# Sequence variants of a 65-residue minibinder against a phycobilisome protein

The target was a phycobilisome protein from Cyanobacteriota.

Target sequence: MPALNHQLNQALIDADGRYLTSDELRPLETYVETYQKRLMAYQTLSQHSNELVLEALKKFARVHPEIIKRSGKRCQYDMAQVLRYISLCILLDDEFMFREKMMFWLDTMLRAHQKQEACCKAYQHLKEVVNEKLPAQVSEQVTPFINIIFESMQPYT

Starting binder sequence: MEKSLSFKIFLALGDALYIVYKDLGEFDEEAIKLFKKLKEKHLIPGMSEEEKKIADEIWKEYFGQ

Folding the sequences together gives this model.
Amino acid sequence: MPALNHQLNQALIDADGRYLTSDELRPLETYVETYQKRLMAYQTLSQHSNELVLEALKKFARVHPEIIKRSGKRCQYDMAQVLRYISLCILLDDEFMFREKMMFWLDTMLRAHQKQEACCKAYQHLKEVVNEKLPAQVSEQVTPFINIIFESMQPYT
Amino acid sequence: MEKSLSFKIFLALGDALYIVYKDLGEFDEEAIKLFKKLKEKHLIPGMSEEEKKIADEIWKEYFGQ
Repeated sequence: MPALNHQLNQALIDADGRYLTSDELRPLETYVETYQKRLMAYQTLSQHSNELVLEALKKFARVHPEIIKRSGKRCQYDMAQVLRYISLCILLDDEFMFREKMMFWLDTMLRAHQKQEACCKAYQHLKEVVNEKLPAQVSEQVTPFINIIFESMQPYT
Repeated sequence: MEKSLSFKIFLALGDALYIVYKDLGEFDEEAIKLFKKLKEKHLIPGMSEEEKKIADEIWKEYFGQ
């Protein structure tokens, strides 16, 4: 997994024995300016991820109890890994990494289990719990990533 | 003391890289090479000599150099 933001990696690769231009520096300045907010979101999400997933699955179980009986532990593990990856993408300020790497894994796993509609509902409950339980400064950074999951799970017509 | 922009960038990128290592248990070697290029090539001017020394100490602490 890349440890630097994808856009920053490209700027550093392209620099060949020269100073970065003002246009190349601006993303680095933004990275610095937002870092403490992103770090707090990473730490908060990491601290509460298991609790958030359990609360979401409690809501989901009221609608789909049979799926929880059969797959509840797998769902719990997968959703916790999604939140862990979201927290890292927030810290790195890297939506591209989330779209290219995490969504590939999640889509592959869901196709193998044919659970896309039910999974979308479980992540809807996760979004609700995040907004209810976390400070707005944190939930506003998390919600865009959960919305990417919804976008990928929409049925084609 | 007001930190230079270059030193602030070093700190934020280095802290993020180290946190990812602690979380995942591994570094991306290409990311380390790019971060080292930033530090050693001075692609962003303005670090003081004291800030450079502190950056070297932090690098050693994080990556064992």

All structures and binding outcomes described here were computed, and none was measured in the laboratory.

## L43K

The L43K mutation replaced a hydrophobic residue in the binder's second helix with a positively charged one. In the parent sequence, Leu43 shared a backbone-to-backbone hydrogen bond with the target's Leu20.

With L43K, binding to the target was predicted to get worse, and the parent sequence was kept. Lys43 formed a salt bridge with the target's Asp16 and a side-chain hydrogen bond to the backbone of Ala15, but the bond to Leu20 was gone. Binder Lys37 also lost its hydrogen bond to the backbone of the target's Leu12. The new polar contacts probably did not repay the loss of a hydrophobic side chain here.

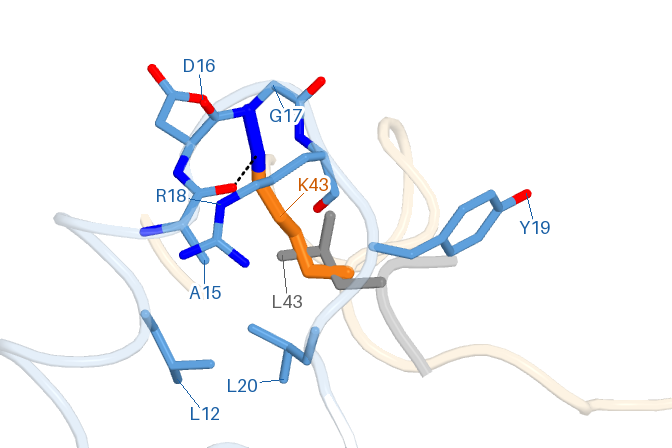
Close-up of L43K, with the old side chain in gray, the new one in orange and target residues, including Ala15, Asp16 and Leu20, in blue. These views use one predicted model apiece and draw its polar contacts as dashes; the text follows the consensus of the predictions, so the two can differ.

## D23F

The D23F mutation exchanged an acidic residue near the end of the binder's first helix for a large aromatic one. Asp23 formed a salt bridge with the target's Arg84, accepted company from Tyr42 through a hydrogen bond, and packed against Leu88. Its backbone also hydrogen-bonded to Arg84.

The predicted outcome of D23F was a large loss of binding to the target, and the parent sequence was unchanged. Phe23 kept the backbone hydrogen bond and lay against Arg84, but the salt bridge and the bond to Tyr42 disappeared. The likely reason is that phenylalanine has no charge to offer the arginine.

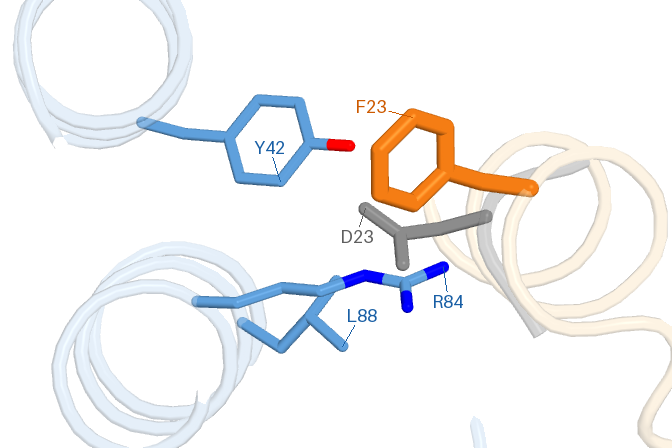
Close-up of D23F, with the target's Tyr42, Arg84 and Leu88.

## L43F

The L43F mutation returned to position 43 in the second helix, this time with an aromatic side chain. The parent residue was again Leu43, with its backbone hydrogen bond to the target's Leu20.

For the L43F variant, predicted affinity for the target rose far above that of the parent sequence, and L43F was carried forward. Phe43 itself made only a marginal contact with the target's Leu28, and the bond to Leu20 was lost. Elsewhere, binder Val20 gained packing on the target's Pro2 and Leu88, and binder Ala12 on Val32, while Asp15 and Ala16 lost their hydrogen bonds to Tyr35. A larger hydrophobic side chain may suit this position, but the contacts do not account for the size of the gain.

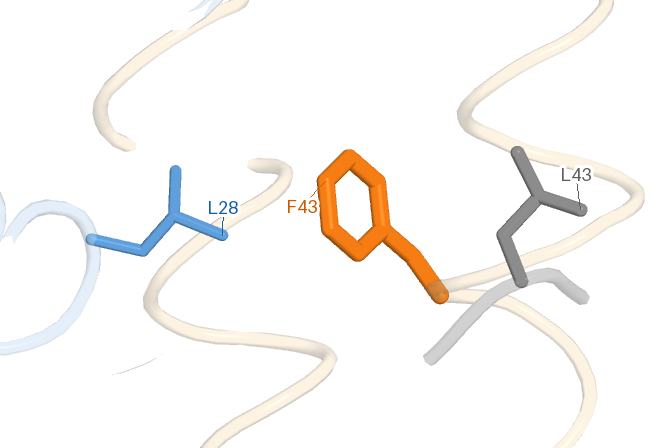
Close-up of L43F, with the old binder laid onto the new pose and the target's Leu28 shown.

## D28F

The D28F mutation placed a bulky aromatic residue in the loop between the binder's two helices. Asp28 had packed against the target's Met1.

The binder with D28F was predicted to bind the target far less avidly than the parent sequence, so the mutation was not retained. Phe28 packed against the target's Ala3 instead. Nearby, binder Val20 lost its contacts with Pro2 and Leu88, and the Tyr21 side chain lost its hydrogen bond to the backbone of Pro2. The larger side chain probably disturbed these neighbors.

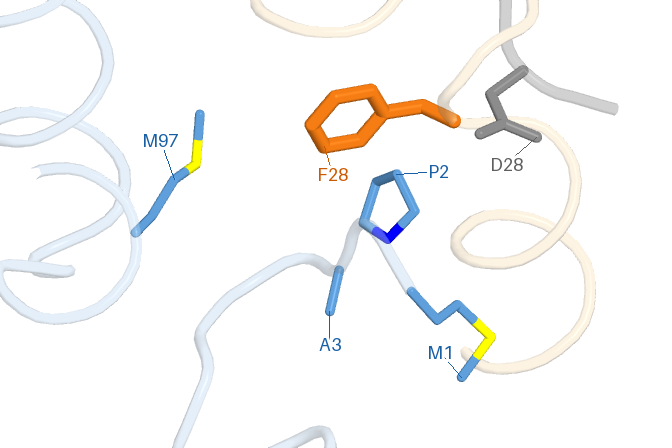
Close-up of D28F, with the target's Met1, Pro2, Ala3 and Met97.

## F35H

The F35H mutation changed a hydrophobic aromatic residue in the second helix to a smaller, more polar one. Phe35 had packed against the target's Leu4.

The F35H variant was dropped: it was predicted to bind the target much worse than the parent sequence. His35 held no lasting contact with the target. Binder Lys8 and Ala12 both lost packing on the target's Val32, although Phe43 gained a contact with Leu20. Histidine's greater polarity probably made it a poor replacement beside a leucine.

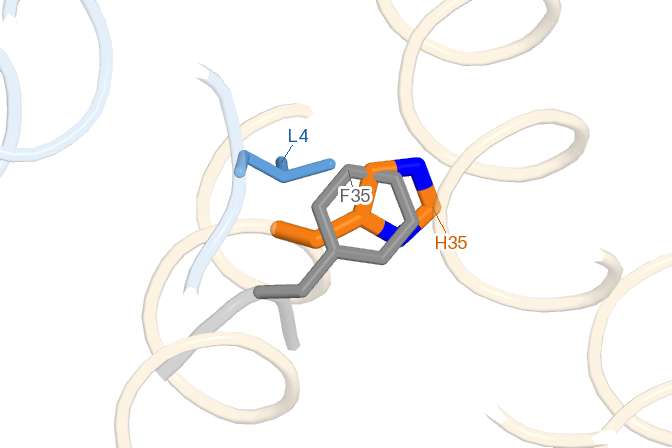
Close-up of F35H, with the target's Leu4.

## L17I

The L17I mutation exchanged one hydrophobic residue for another of equal size but different branching, midway along the first helix. Leu17 had packed against the target's Ala3.

With L17I, binding to the target was predicted to get worse, and the parent sequence stayed in place. Ile17 still packed against Ala3 and also reached Leu4. However, binder Val20 and Leu24 lost contact with the target's Pro2, and the Tyr21 side chain lost its hydrogen bond to that residue's backbone. The changed side-chain shape may have shifted the helix slightly, at the expense of these neighbors.

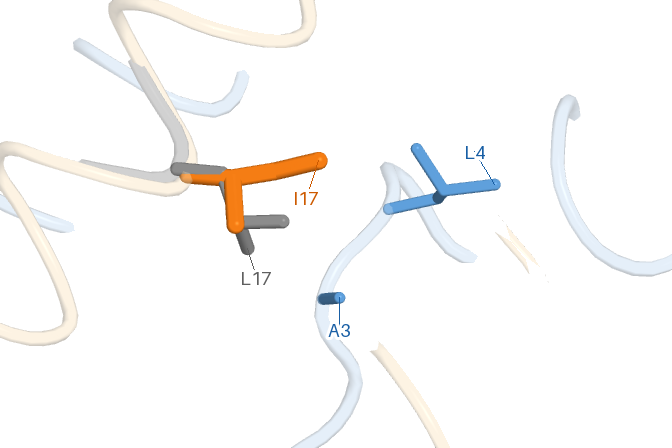
Close-up of L17I, with the target's Ala3 and Leu4.

## G64E

The G64E mutation put an acidic residue in place of glycine, one position from the binder's C-terminal end. Gly64 had no lasting contact with the target.

The predicted outcome of G64E was a gain in binding to the target, and the mutation joined L43F in the parent sequence. Glu64 made no lasting contact either. The changes lay in the second helix, where binder Lys41 came to pack on the target's Asp16, and His42 packed on Leu12 and hydrogen-bonded to its backbone. Any benefit must therefore have been indirect, and the contacts do not show how it arose.

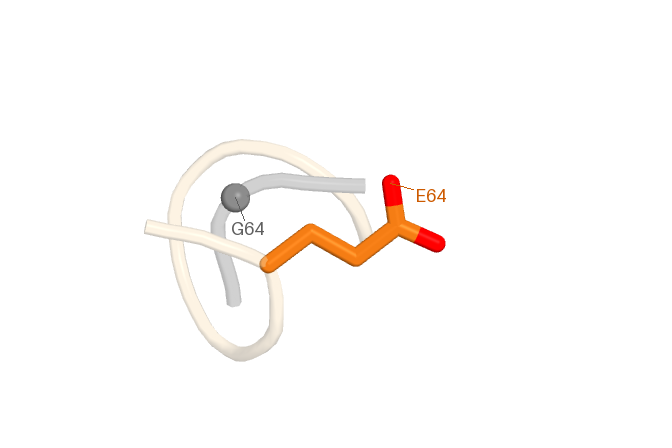
Close-up of G64E, with no target residue close enough to be drawn.

## A12V

The A12V mutation enlarged a small residue in the first helix. Ala12 had packed against the target's Tyr31, Val32 and Tyr35.

For the A12V variant, predicted affinity for the target fell below that of the parent sequence, and alanine was kept. Val12 touched the same three residues, but binder Lys8 lost its packing on Val32, Val20 its contact with Pro2, and Tyr21 its contact with Met1. The added bulk was probably hard to accommodate between the helix and the target.

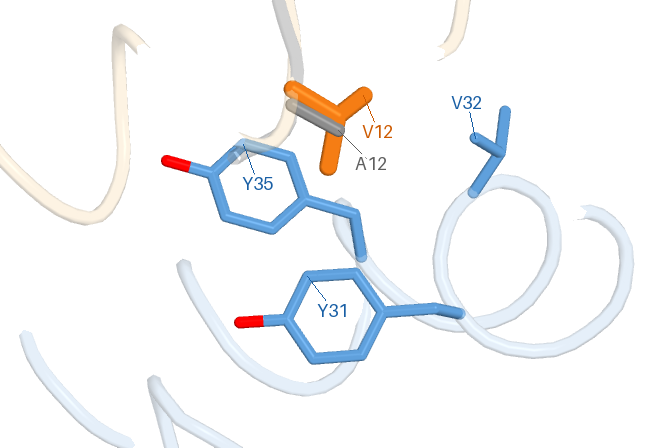
Close-up of A12V, with the target's Tyr31, Val32 and Tyr35.

## D23E

The D23E mutation lengthened the acidic side chain at position 23 while keeping its charge. Asp23 held the salt bridge with the target's Arg84, the hydrogen bond to Tyr42, packing on Tyr42 and Leu88, and a backbone hydrogen bond to Arg84.

The binder with D23E was predicted to bind the target far less avidly than the parent sequence, which remained the reference. Glu23 reproduced every one of those contacts. The losses were elsewhere: binder Ala12 no longer packed on Val32, and Tyr21 lost both its packing on Met1 and its hydrogen bond to the backbone of Pro2. The longer side chain may have fitted less well, though the local contacts do not explain so large a drop.

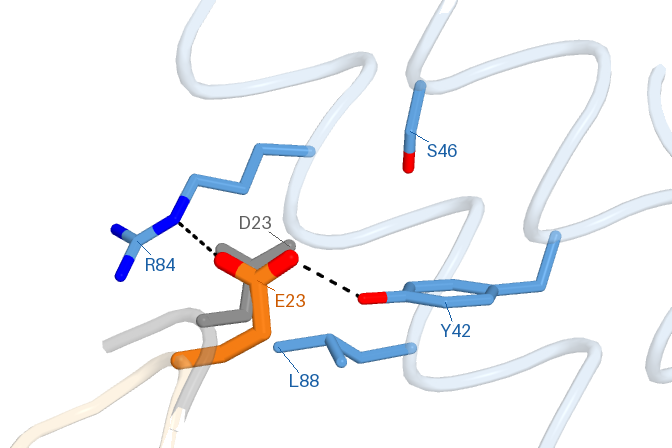
Close-up of D23E, with the target's Tyr42, Ser46, Arg84 and Leu88.

## H42Q

The H42Q mutation replaced a ring-bearing polar residue in the second helix with a flexible polar one. His42 hydrogen-bonded through its side chain to the backbone of the target's Leu12 and packed against Leu12, Ala15 and Leu20.

The H42Q variant was another that did not displace the parent sequence, being predicted to bind the target much worse. Gln42 kept none of those contacts and only grazed Tyr19. Binder Val20 also lost its packing on Pro2 and Leu88. Glutamine can form hydrogen bonds, but it lacks the ring that probably helped histidine fill this hydrophobic surrounding.

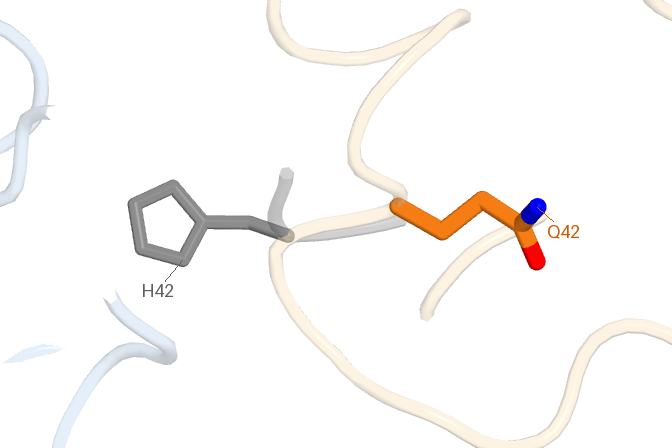
Close-up of H42Q, with the old binder laid onto the new pose and no target residue close enough to be drawn.

## L24F

The L24F mutation introduced a larger, aromatic side chain near the end of the first helix. Leu24 had packed against the target's Pro2 and Leu88.

With L24F, binding to the target was predicted to get much worse, and leucine was retained. Phe24 kept its contact with Leu88 and added Met1 and Arg84, but left Pro2. Binder Val20 also lost its contact with Pro2, and Tyr21 lost its packing on Met1 and its hydrogen bond to the backbone of Pro2. The bigger ring probably gained its own contacts at its neighbors' expense.

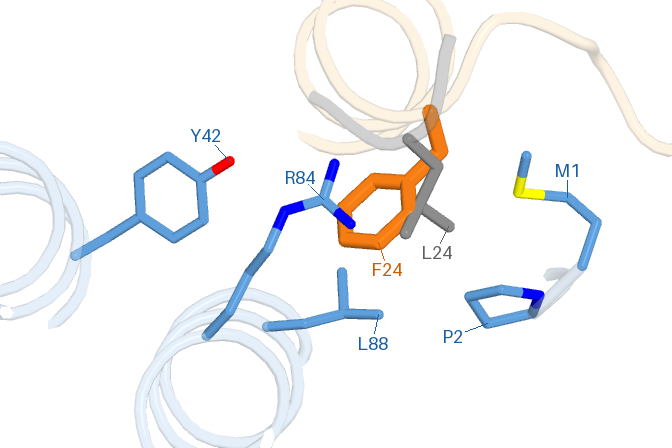
Close-up of L24F, with the target's Met1, Pro2, Tyr42, Arg84 and Leu88.

## A12W

The A12W mutation tested a very large aromatic residue at position 12. As before, Ala12 packed against the target's Tyr31, Val32 and Tyr35.

The predicted outcome of A12W was a large loss of binding to the target, and the parent sequence stood. Trp12 packed on Val32 and Tyr35 but no longer on Tyr31. In the second helix, binder Lys41 lost its contact with Asp16, and His42 its hydrogen bond to the backbone of Leu12. As with valine, excess size is the likely cause.

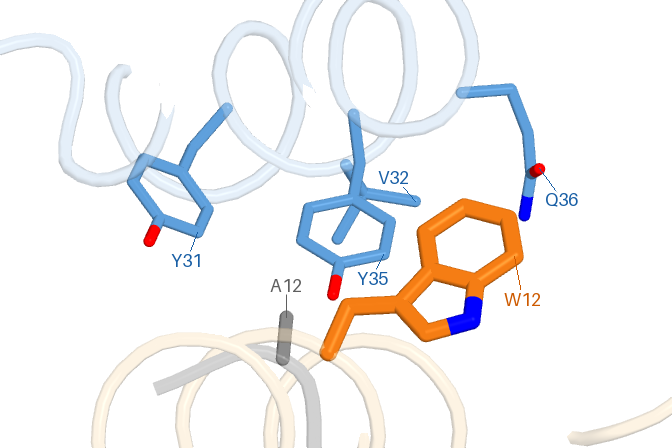
Close-up of A12W, with the target's Tyr31, Val32, Tyr35 and Gln36.

## D28Y

The D28Y mutation placed an aromatic residue carrying a hydroxyl group in the loop between the helices. Asp28 again packed against the target's Met1.

For the D28Y variant, predicted affinity for the target fell far below that of the parent sequence, and aspartate was kept. Tyr28 made no lasting contact with the target. Binder Ala12, Val20 and Tyr21 lost packing on Val32, Pro2 and Met1 respectively, while Asp15 gained a hydrogen bond to Tyr35. As with phenylalanine, the side chain was probably too bulky for this loop position.

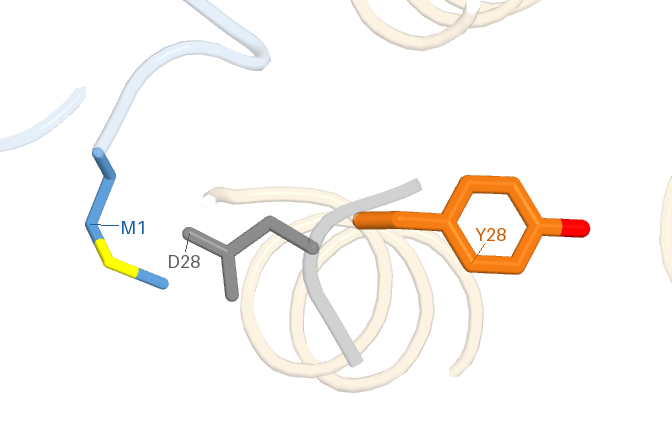
Close-up of D28Y, with the target's Met1.

## D15M

The D15M mutation replaced an acidic residue in the first helix with a longer, uncharged one. Asp15 had packed against the target's Tyr35.

The binder with D15M was predicted to bind the target far less avidly than the parent sequence, and the mutation was set aside. Met15 scarcely met Tyr35. Binder Val20 and Leu24 lost their packing on Pro2, and Tyr21 its hydrogen bond to that residue's backbone. An acidic side chain probably suits the neighborhood of the tyrosine's polar hydroxyl better than methionine does.

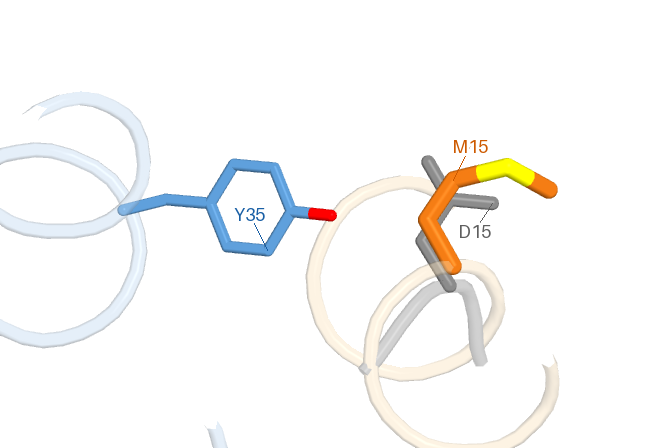
Close-up of D15M, with the target's Tyr35.

## I9L

The I9L mutation changed the branching of a hydrophobic side chain in the first helix without changing its size. Ile9 had packed against the target's Leu28 and Val32.

The I9L variant was not kept, as it was predicted to bind the target much worse than the parent sequence. Leu9 packed on the same two residues, and binder Ala16 even gained a contact with Leu91. The difference in side-chain shape may matter here, but the contacts do not explain the large loss.

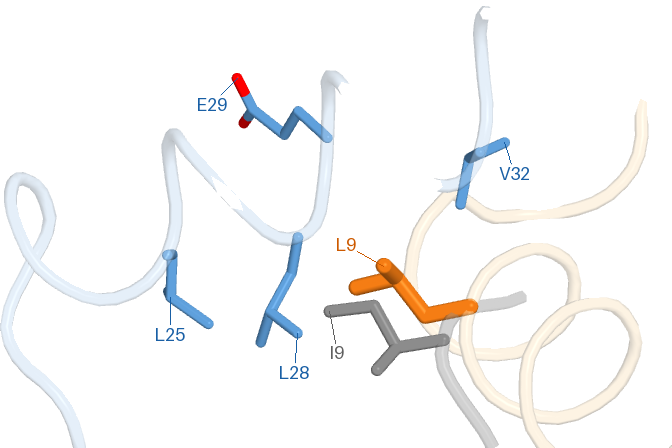
Close-up of I9L, with the target's Leu25, Leu28, Glu29 and Val32.

## I9W

The I9W mutation placed a much larger aromatic residue at the same position. Ile9 once more packed against the target's Leu28 and Val32.

With I9W, binding to the target was predicted to get much worse, and isoleucine remained. Trp9 still packed on both residues, and binder Leu13 gained a contact with Leu28. However, Leu5 lost its packing on the target's Glu29, Lys8 on Val32 and Asp15 on Tyr35. The large side chain probably pushed these neighbors away.

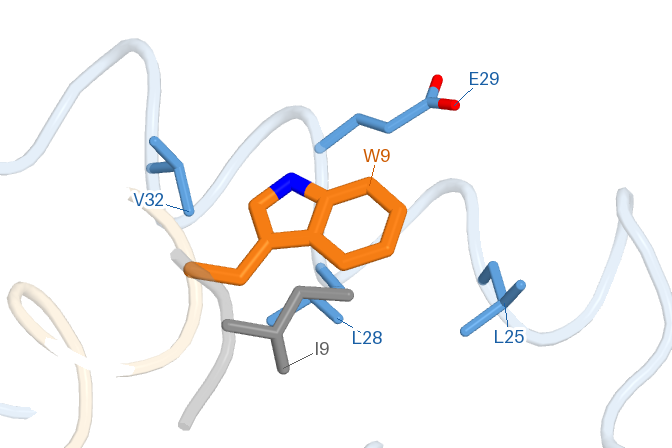
Close-up of I9W, with the target's Leu25, Leu28, Glu29 and Val32.

## Final design

The best design overall carried L43F + G64E and was predicted to bind far better than the starting binder.

Final binder sequence: MEKSLSFKIFLALGDALYIVYKDLGEFDEEAIKLFKKLKEKHFIPGMSEEEKKIADEIWKEYFEQ

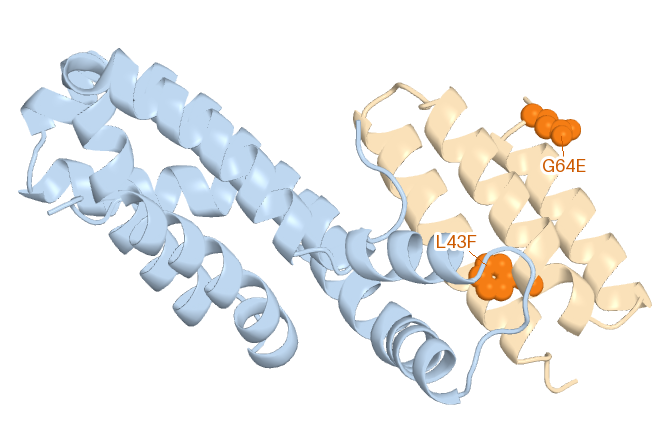
The whole final complex, with the target in pale blue, the binder in pale orange and the side chains changed from the start, L43F and G64E, as orange spheres.

## What this target wants from a binder

The predictions favor a first helix that lies closely against the target with side chains of modest size. Position 12 favored alanine, since valine and tryptophan were both predicted to weaken binding, the larger one more severely. Position 9 favored isoleucine over leucine and tryptophan, and position 17 favored leucine over isoleucine, so shape appeared to count as well as hydrophobicity. Leucine was also preferred to phenylalanine at position 24, beside the target's Pro2 and Leu88.

Acidic residues had specific places. Position 23 favored aspartate, facing the target's Arg84 and Tyr42; charge alone was not enough, because glutamate kept the same contacts and still fared much worse. Aspartate was preferred to methionine at position 15, near Tyr35, and to phenylalanine or tyrosine in the loop at position 28, where bulky aromatics are best avoided.

In the second helix, the predictions favored phenylalanine at position 35, against the target's Leu4, and histidine at position 42, where it could both hydrogen-bond and pack around Leu12. Position 43 favored phenylalanine over leucine, and leucine over lysine, even though lysine formed a salt bridge with Asp16. Glutamate at position 64 was also favored over glycine, but without touching the target, so it offers no clear rule about interface chemistry.

A recurring warning is that a new contact did not guarantee a better prediction. Several unfavorable variants kept or added contacts at the mutated position while losing them nearby, often around the target's Met1 and Pro2. Most positions were tested with only one or two replacements, so these preferences remain provisional.